# Editing a minibinder against RimM

The target is ribosome maturation factor RimM from Slackia.

Target sequence: MSRRWADVAELVATQGLKGRLTVRPVRGLPFLLSEGLRVHFVPPTIDGPREAKVKEATHAGGHDWLVAFSGVKNLDVAEKLVGSHVIVERADLPEGFEEGASYATERIVGFEVEDETKGYVGEIVEVREMPTQYLIVVETEEGEQVLIPFVEDFIVDIDEAEGVIYMDLPAGLVDMSESEEE

Starting binder: PTKKELRKQIYKISDEAEKILGGDINDFEVILSEDDEEELEELLEESDLSEEEKKKLKDLFEQFKELVKEANQ

Every structure here is computed, and every effect comes from a prediction of the interface rather than from a measurement.

## Trial 1: K3L + S33D

We begin with K3L + S33D, and predicted affinity falls sharply. Binder K3 forms a salt bridge with target D47, while S33 rests against target P44 and hydrogen-bonds through its backbone to target R50. Leucine cannot make that salt bridge, and aspartate brings a charge beside the proline. Either might matter, but the variant has no reliable placement to inspect.

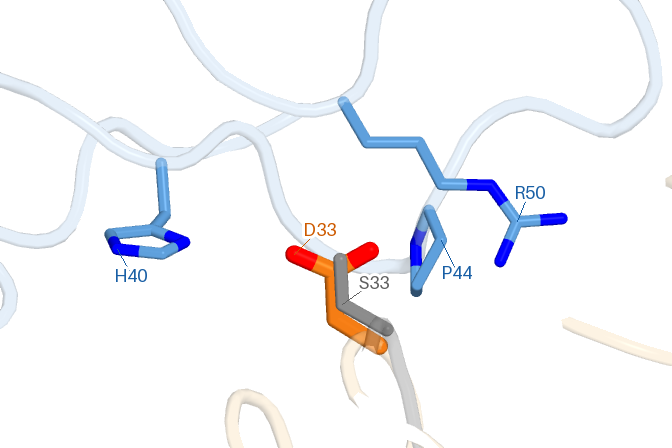
S33D near target H40, P44 and R50, with the old side chain in gray, the new one in orange and target residues in blue. Dashes in these pictures mark polar contacts in a single prediction; the text counts only contacts that most of the models share.

## Trial 2: N26I + D27E

N26I + D27E ranks far lower than the working design, which is still our starting sequence. Binder N26 lies against target W5 and I87, and D27 hydrogen-bonds to the backbone of target R4 and W5. One edit adds a branched, nonpolar side chain and the other lengthens an acid. The complex becomes too uncertain to separate their effects.

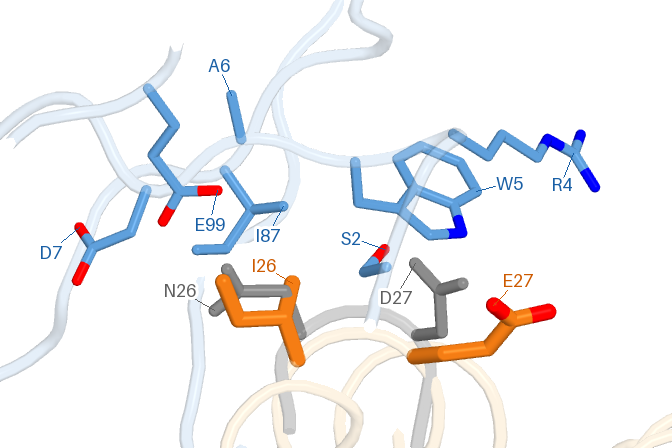
N26I and D27E near target R4, W5 and I87.

## Trial 3: R7Y + N72F

With R7Y + N72F, the modelled interaction gets weaker. Binder R7 hydrogen-bonds to the backbone of target V82. Tyrosine instead leans on target T45 and I46, bonding to D47 and the I46 backbone. Position 72 only grazes target I46, before and after. The new contacts bring no net gain, perhaps because this site prefers arginine's reach and charge.

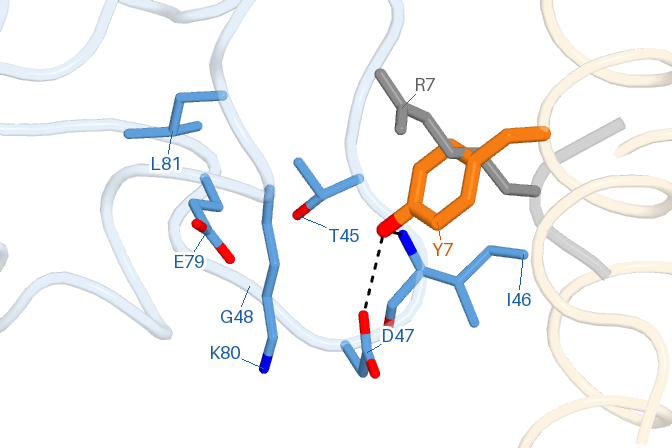
R7Y near target T45, I46 and D47.

## Trial 4: D24S + N26A

Next comes D24S + N26A, which is computed to be unfavorable. Binder D24 touches target M1 and forms a salt bridge with target R3, whereas the short, neutral serine hardly reaches R3. Alanine at 26 keeps target W5 and I87 and adds A6. The lost charge pair is a plausible cost, though binder S14 and V30 also lose contacts.

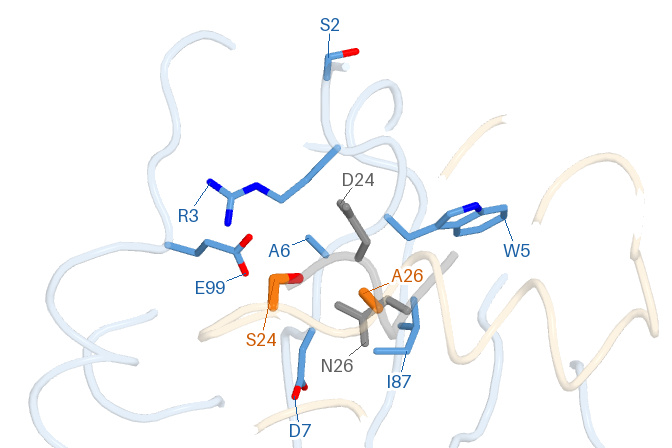
D24S and N26A near target R3, W5, A6 and I87.

## Trial 5: L49Y + A71S

L49Y + A71S is predicted to be harmless, with no clear benefit. Binder position 49 sits in a loop and has no lasting contact with the target in either form. On helix 4, serine touches target I46 just as alanine does, although binder L6 loses its contact there. A small polar group seems tolerable at 71. We leave the working design unchanged.

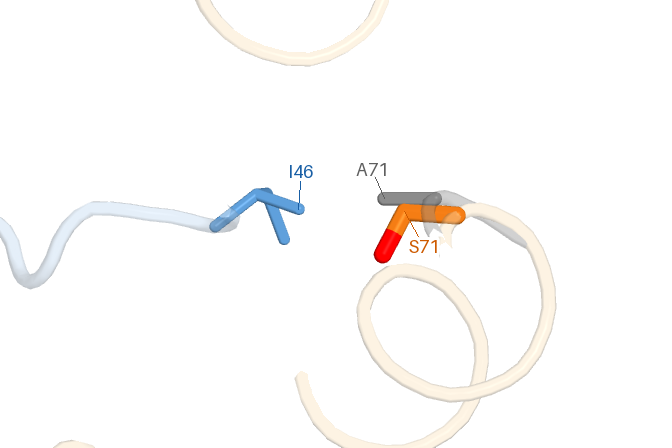
A71S beside target I46.

## Trial 6: G23P + F64Y

Predicted affinity falls with G23P + F64Y. Binder G23 only brushes target R3, and proline makes no stable contact. At 64, tyrosine keeps phenylalanine's contact with target P44 and adds a hydrogen bond to target R50. Elsewhere, binder K3 loses its salt bridge and V30 leaves target I87. The new bond may come at the price of a less favorable overall fit.

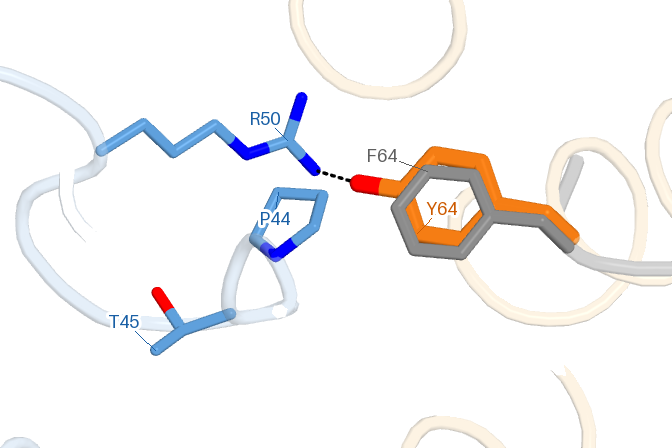
F64Y near target P44, T45 and R50.

## Trial 7: R7I + F64Y

For R7I + F64Y, the modelled interaction gets much weaker. Tyrosine again touches target P44 and bonds to R50. Isoleucine at 7 settles against target I46 but cannot make arginine's hydrogen bond to the V82 backbone. The larger drop than in trial 6 suggests that R7 matters, although the tyrosine is never tested alone.

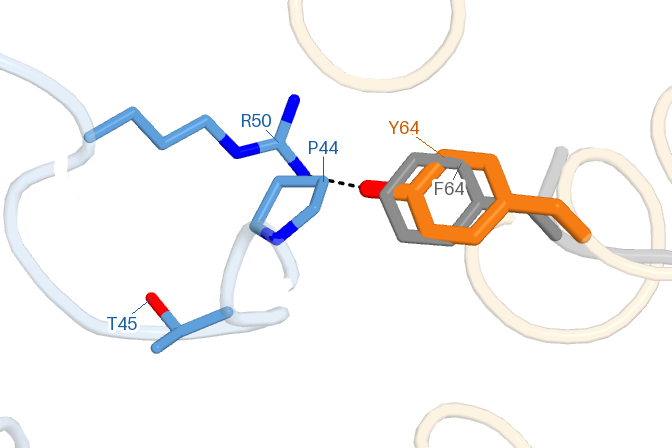
F64Y beside target P44, T45 and R50.

## Trial 8: G23A + F64I

G23A + F64I is computed to be strongly unfavorable. Alanine, like glycine, only skims target R3. Isoleucine at 64 loses target P44, and binder L32 now touches that proline, while D27 loses its bond to the target W5 backbone. Aromatic rings stack well against proline, so a shorter, branched side chain may be a poor substitute despite being hydrophobic.

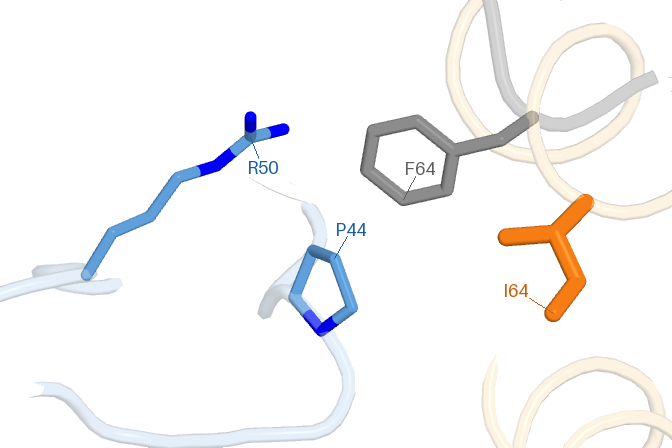
F64I near target P44 and R50.

## Trial 9: L43Y + F64E

L43Y + F64E is predicted to be very harmful. Binder L43, on helix 3, has only a glancing contact with target M1, while F64 lies against target P44. Replacing that ring with a charged group may spoil the nonpolar contact, and tyrosine could disturb the binder's own packing. With no dependable model of the complex, both remain guesses.

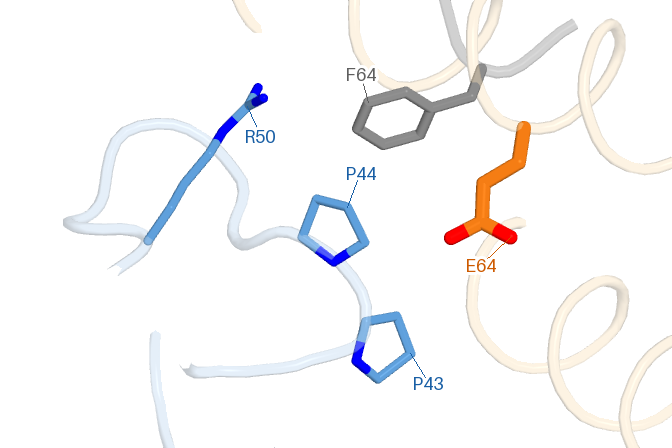
F64E near target P43, P44 and R50.

## Trial 10: E29N + V30M

With E29N + V30M, predicted affinity rises. Both sit on helix 2 and keep their partners: target V42 and P43 for position 29, and target W5, H40 and I87 for position 30. Flexible methionine may fill its patch better than valine, and asparagine removes a charge beside nonpolar residues. We cannot divide the credit.

The effects also spread. Binder I10 gains target P43, and Y11 gains target G83 and a bond to the S84 backbone. Meanwhile D24 loses its salt bridge, and D27 loses its bond to the target R4 backbone. We carry both edits into the working design.

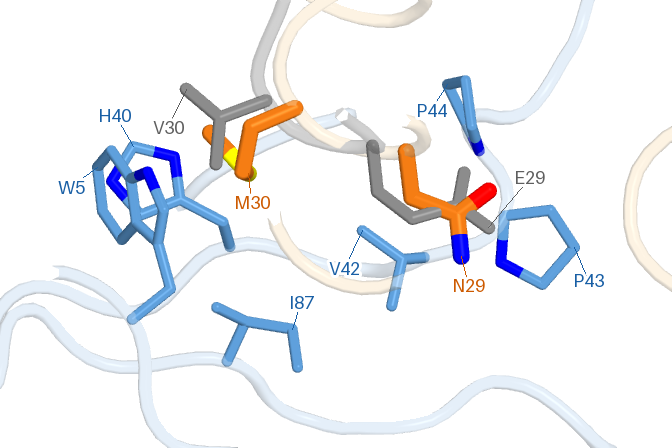
E29N and V30M near target W5, H40, V42, P43 and I87.

## Trial 11: R7L + N26R

R7L + N26R ranks far below the new working design. Binder R7 now forms a salt bridge with target D47 and touches target K80, while N26 sits loosely near target W5, D7 and I87. Leucine removes the charge pair, and arginine may be too bulky at 26. No credible arrangement emerges to check either idea.

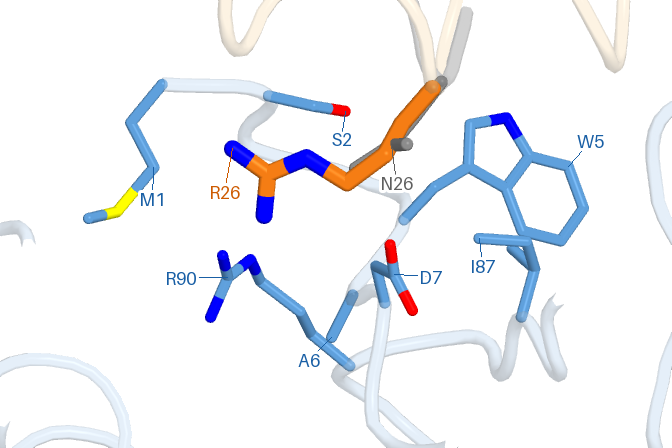
N26R near target W5, D7 and I87.

## Trial 12: L32Y + S33N

The modelled interaction weakens greatly with L32Y + S33N. Binder L32 and S33 both rest on target P44, and the S33 backbone bonds to target R50. Larger side chains might prevent the close approach that this bond needs. That would also fit S33D in trial 1, but neither variant can be placed with confidence.

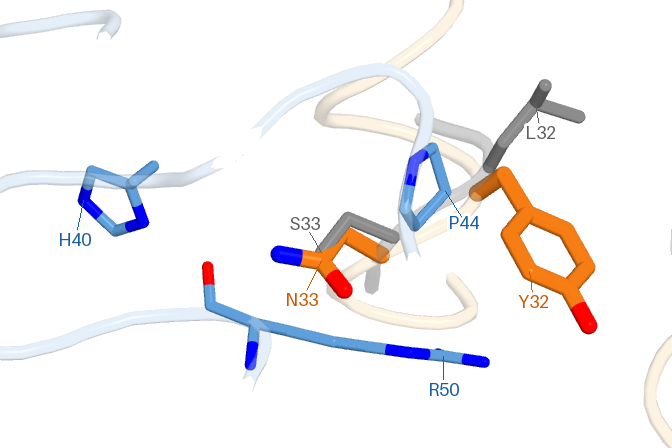
L32Y and S33N near target H40, P44 and R50, with the variant laid onto the earlier design's pose.

## Trial 13: K3M + D27E

K3M + D27E is computed to be favorable. Methionine keeps lysine's contacts with target I46 and D47, so a positive charge seems dispensable here. In the working design, binder D27 contacts and bonds to target S2. The longer glutamate lies along target R3, R4 and W5, accepting hydrogen bonds from the R4 and W5 backbone. Binder D24 also recovers its salt bridge with target R3.

Extra reach at 27 is an appealing explanation, though the edits come together. Remember that D27E accompanied a steep drop in trial 2, so its partner edit or background evidently matters. Both edits join the working design.

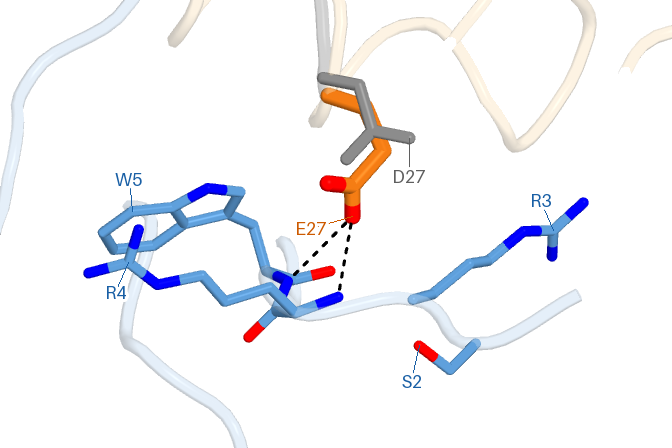
D27E near target S2, R3, R4 and W5.

## Trial 14: K19A + G23P

K19A + G23P leaves predicted affinity about the same. Binder position 19 stays clear of the target, and position 23 only grazes target R3 either way. Proline is often tolerated near the start of a helix, as it is here. This casts suspicion on F64Y in trial 6, although the background has since changed. Neither edit is kept.

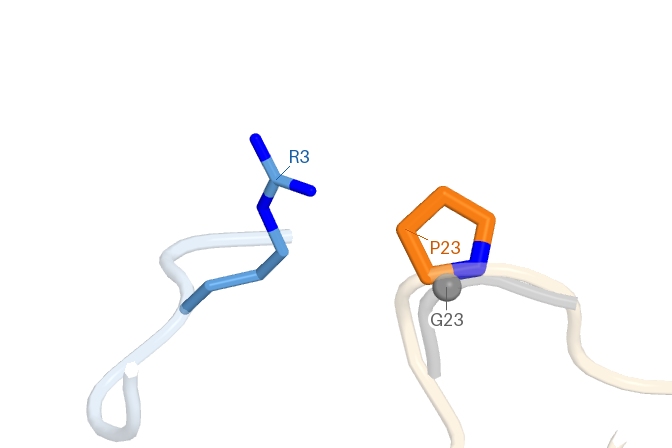
G23P beside target R3.

## Trial 15: E27Q + F64G

With E27Q + F64G, predicted affinity drops steeply. Glutamine still touches target W5 and bonds to its backbone, but loses R3 and R4. A neutral amide is generally a weaker hydrogen-bond acceptor than a carboxylate. Glycine at 64 gives up target P44 and may destabilize helix 4. Either change could explain the drop.

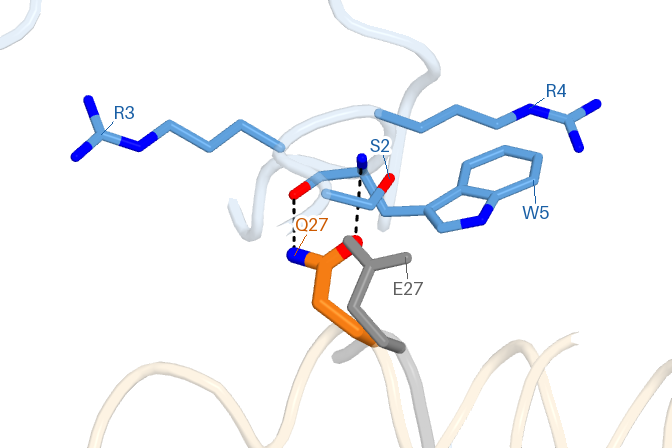
E27Q near target R3, R4 and W5.

## Trial 16: R7Y + E27K

R7Y + E27K ranks much lower. Tyrosine hydrogen-bonds around target I46 and D47 but gives up arginine's salt bridge to D47. Lysine at 27 scarcely reaches target W5 and cannot accept the backbone hydrogen bonds. It also puts a positive charge near target R3, whose salt bridge with binder D24 disappears. Charge pairing plausibly suffers at both sites.

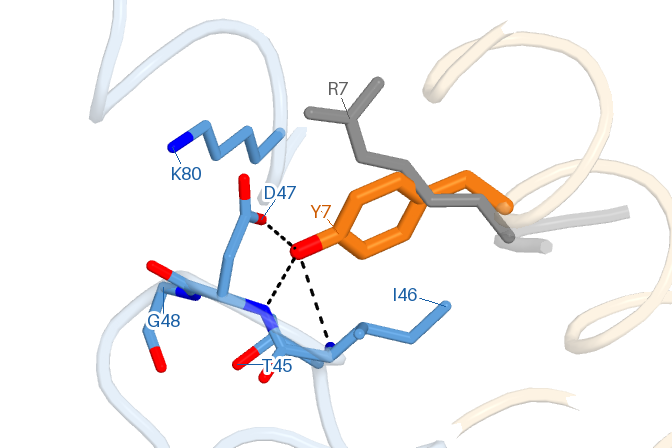
R7Y near target T45, I46 and D47.

## Trial 17: M3Q + E27F

M3Q + E27F is predicted to be highly harmful. Binder M3 touches target I46 and D47, and E27 holds the backbone of target R4 and W5. Neither replacement keeps a steady contact, and the binder adopts a different pose. Phenylalanine cannot supply those hydrogen bonds, but the shift makes it hard to assign a local cause.

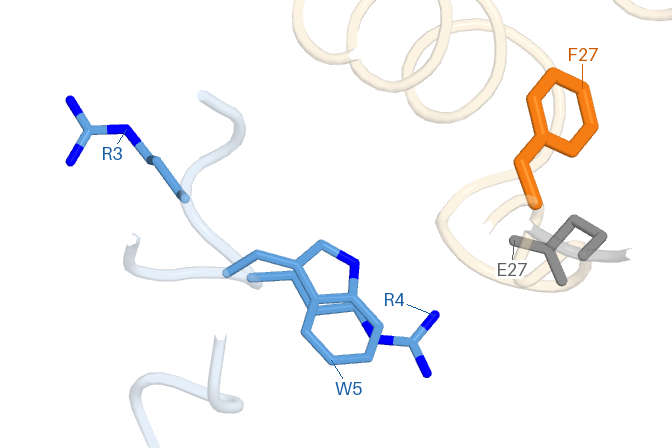
E27F near target R3, R4 and W5.

## Trial 18: M30E + S33Q

M30E + S33Q makes the modelled interaction far weaker. Glutamate brings a charge to the largely nonpolar patch of target W5, H40 and I87, where both valine and methionine fit. Glutamine enlarges position 33 beside target P44. Poor burial of the acid and crowding are both plausible, but the predicted complex is too uncertain to tell.

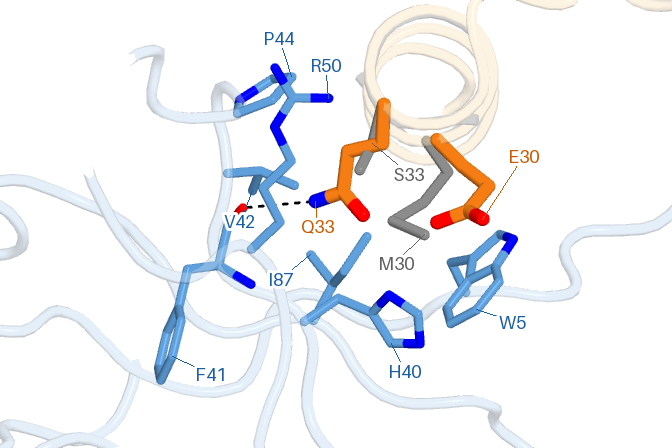
M30E and S33Q near target W5, H40, P44, R50 and I87.

## The resulting design

The best design comes from trial 13 and carries K3M + D27E + E29N + V30M. It ranks far higher than the start, and its interface is predicted with confidence.

Final binder: PTMKELRKQIYKISDEAEKILGGDINEFNMILSEDDEEELEELLEESDLSEEEKKKLKDLFEQFKELVKEANQ

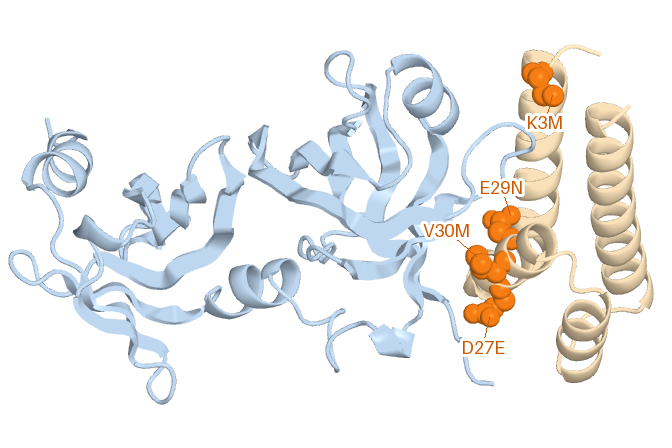
The whole final complex, with the target in pale blue, the binder in pale orange and side chains that differ from the start as orange spheres.

## What this target wants

The predictions favor nonpolar cover for the target loop holding P43, P44 and I46. Binder M3, I10, Y11, S14, L32, F64 and A71 provide it, with Y11 also bonding to target S84. Phenylalanine at 64 and a small serine at 33 look worth keeping, as does arginine at 7, opposite target D47. Every variant replacing one of those three ranks lower, though always with a second edit.

Near the target's N terminus, the predictions favor acids: binder D24 for target R3, and E27 for the R4 and W5 backbone. Alongside them, they favor hydrophobic M30 against target W5, H40 and I87, with modest, neutral asparagines at 26 and 29.

They argue against bulk at 26 or 33, charge at 30 or 64, and losing the acid at 27. Binder positions 19, 23, 49 and 71 appear more forgiving. An added hydrogen bond alone does not promise higher predicted affinity, so judge each edit by what happens across the whole interface.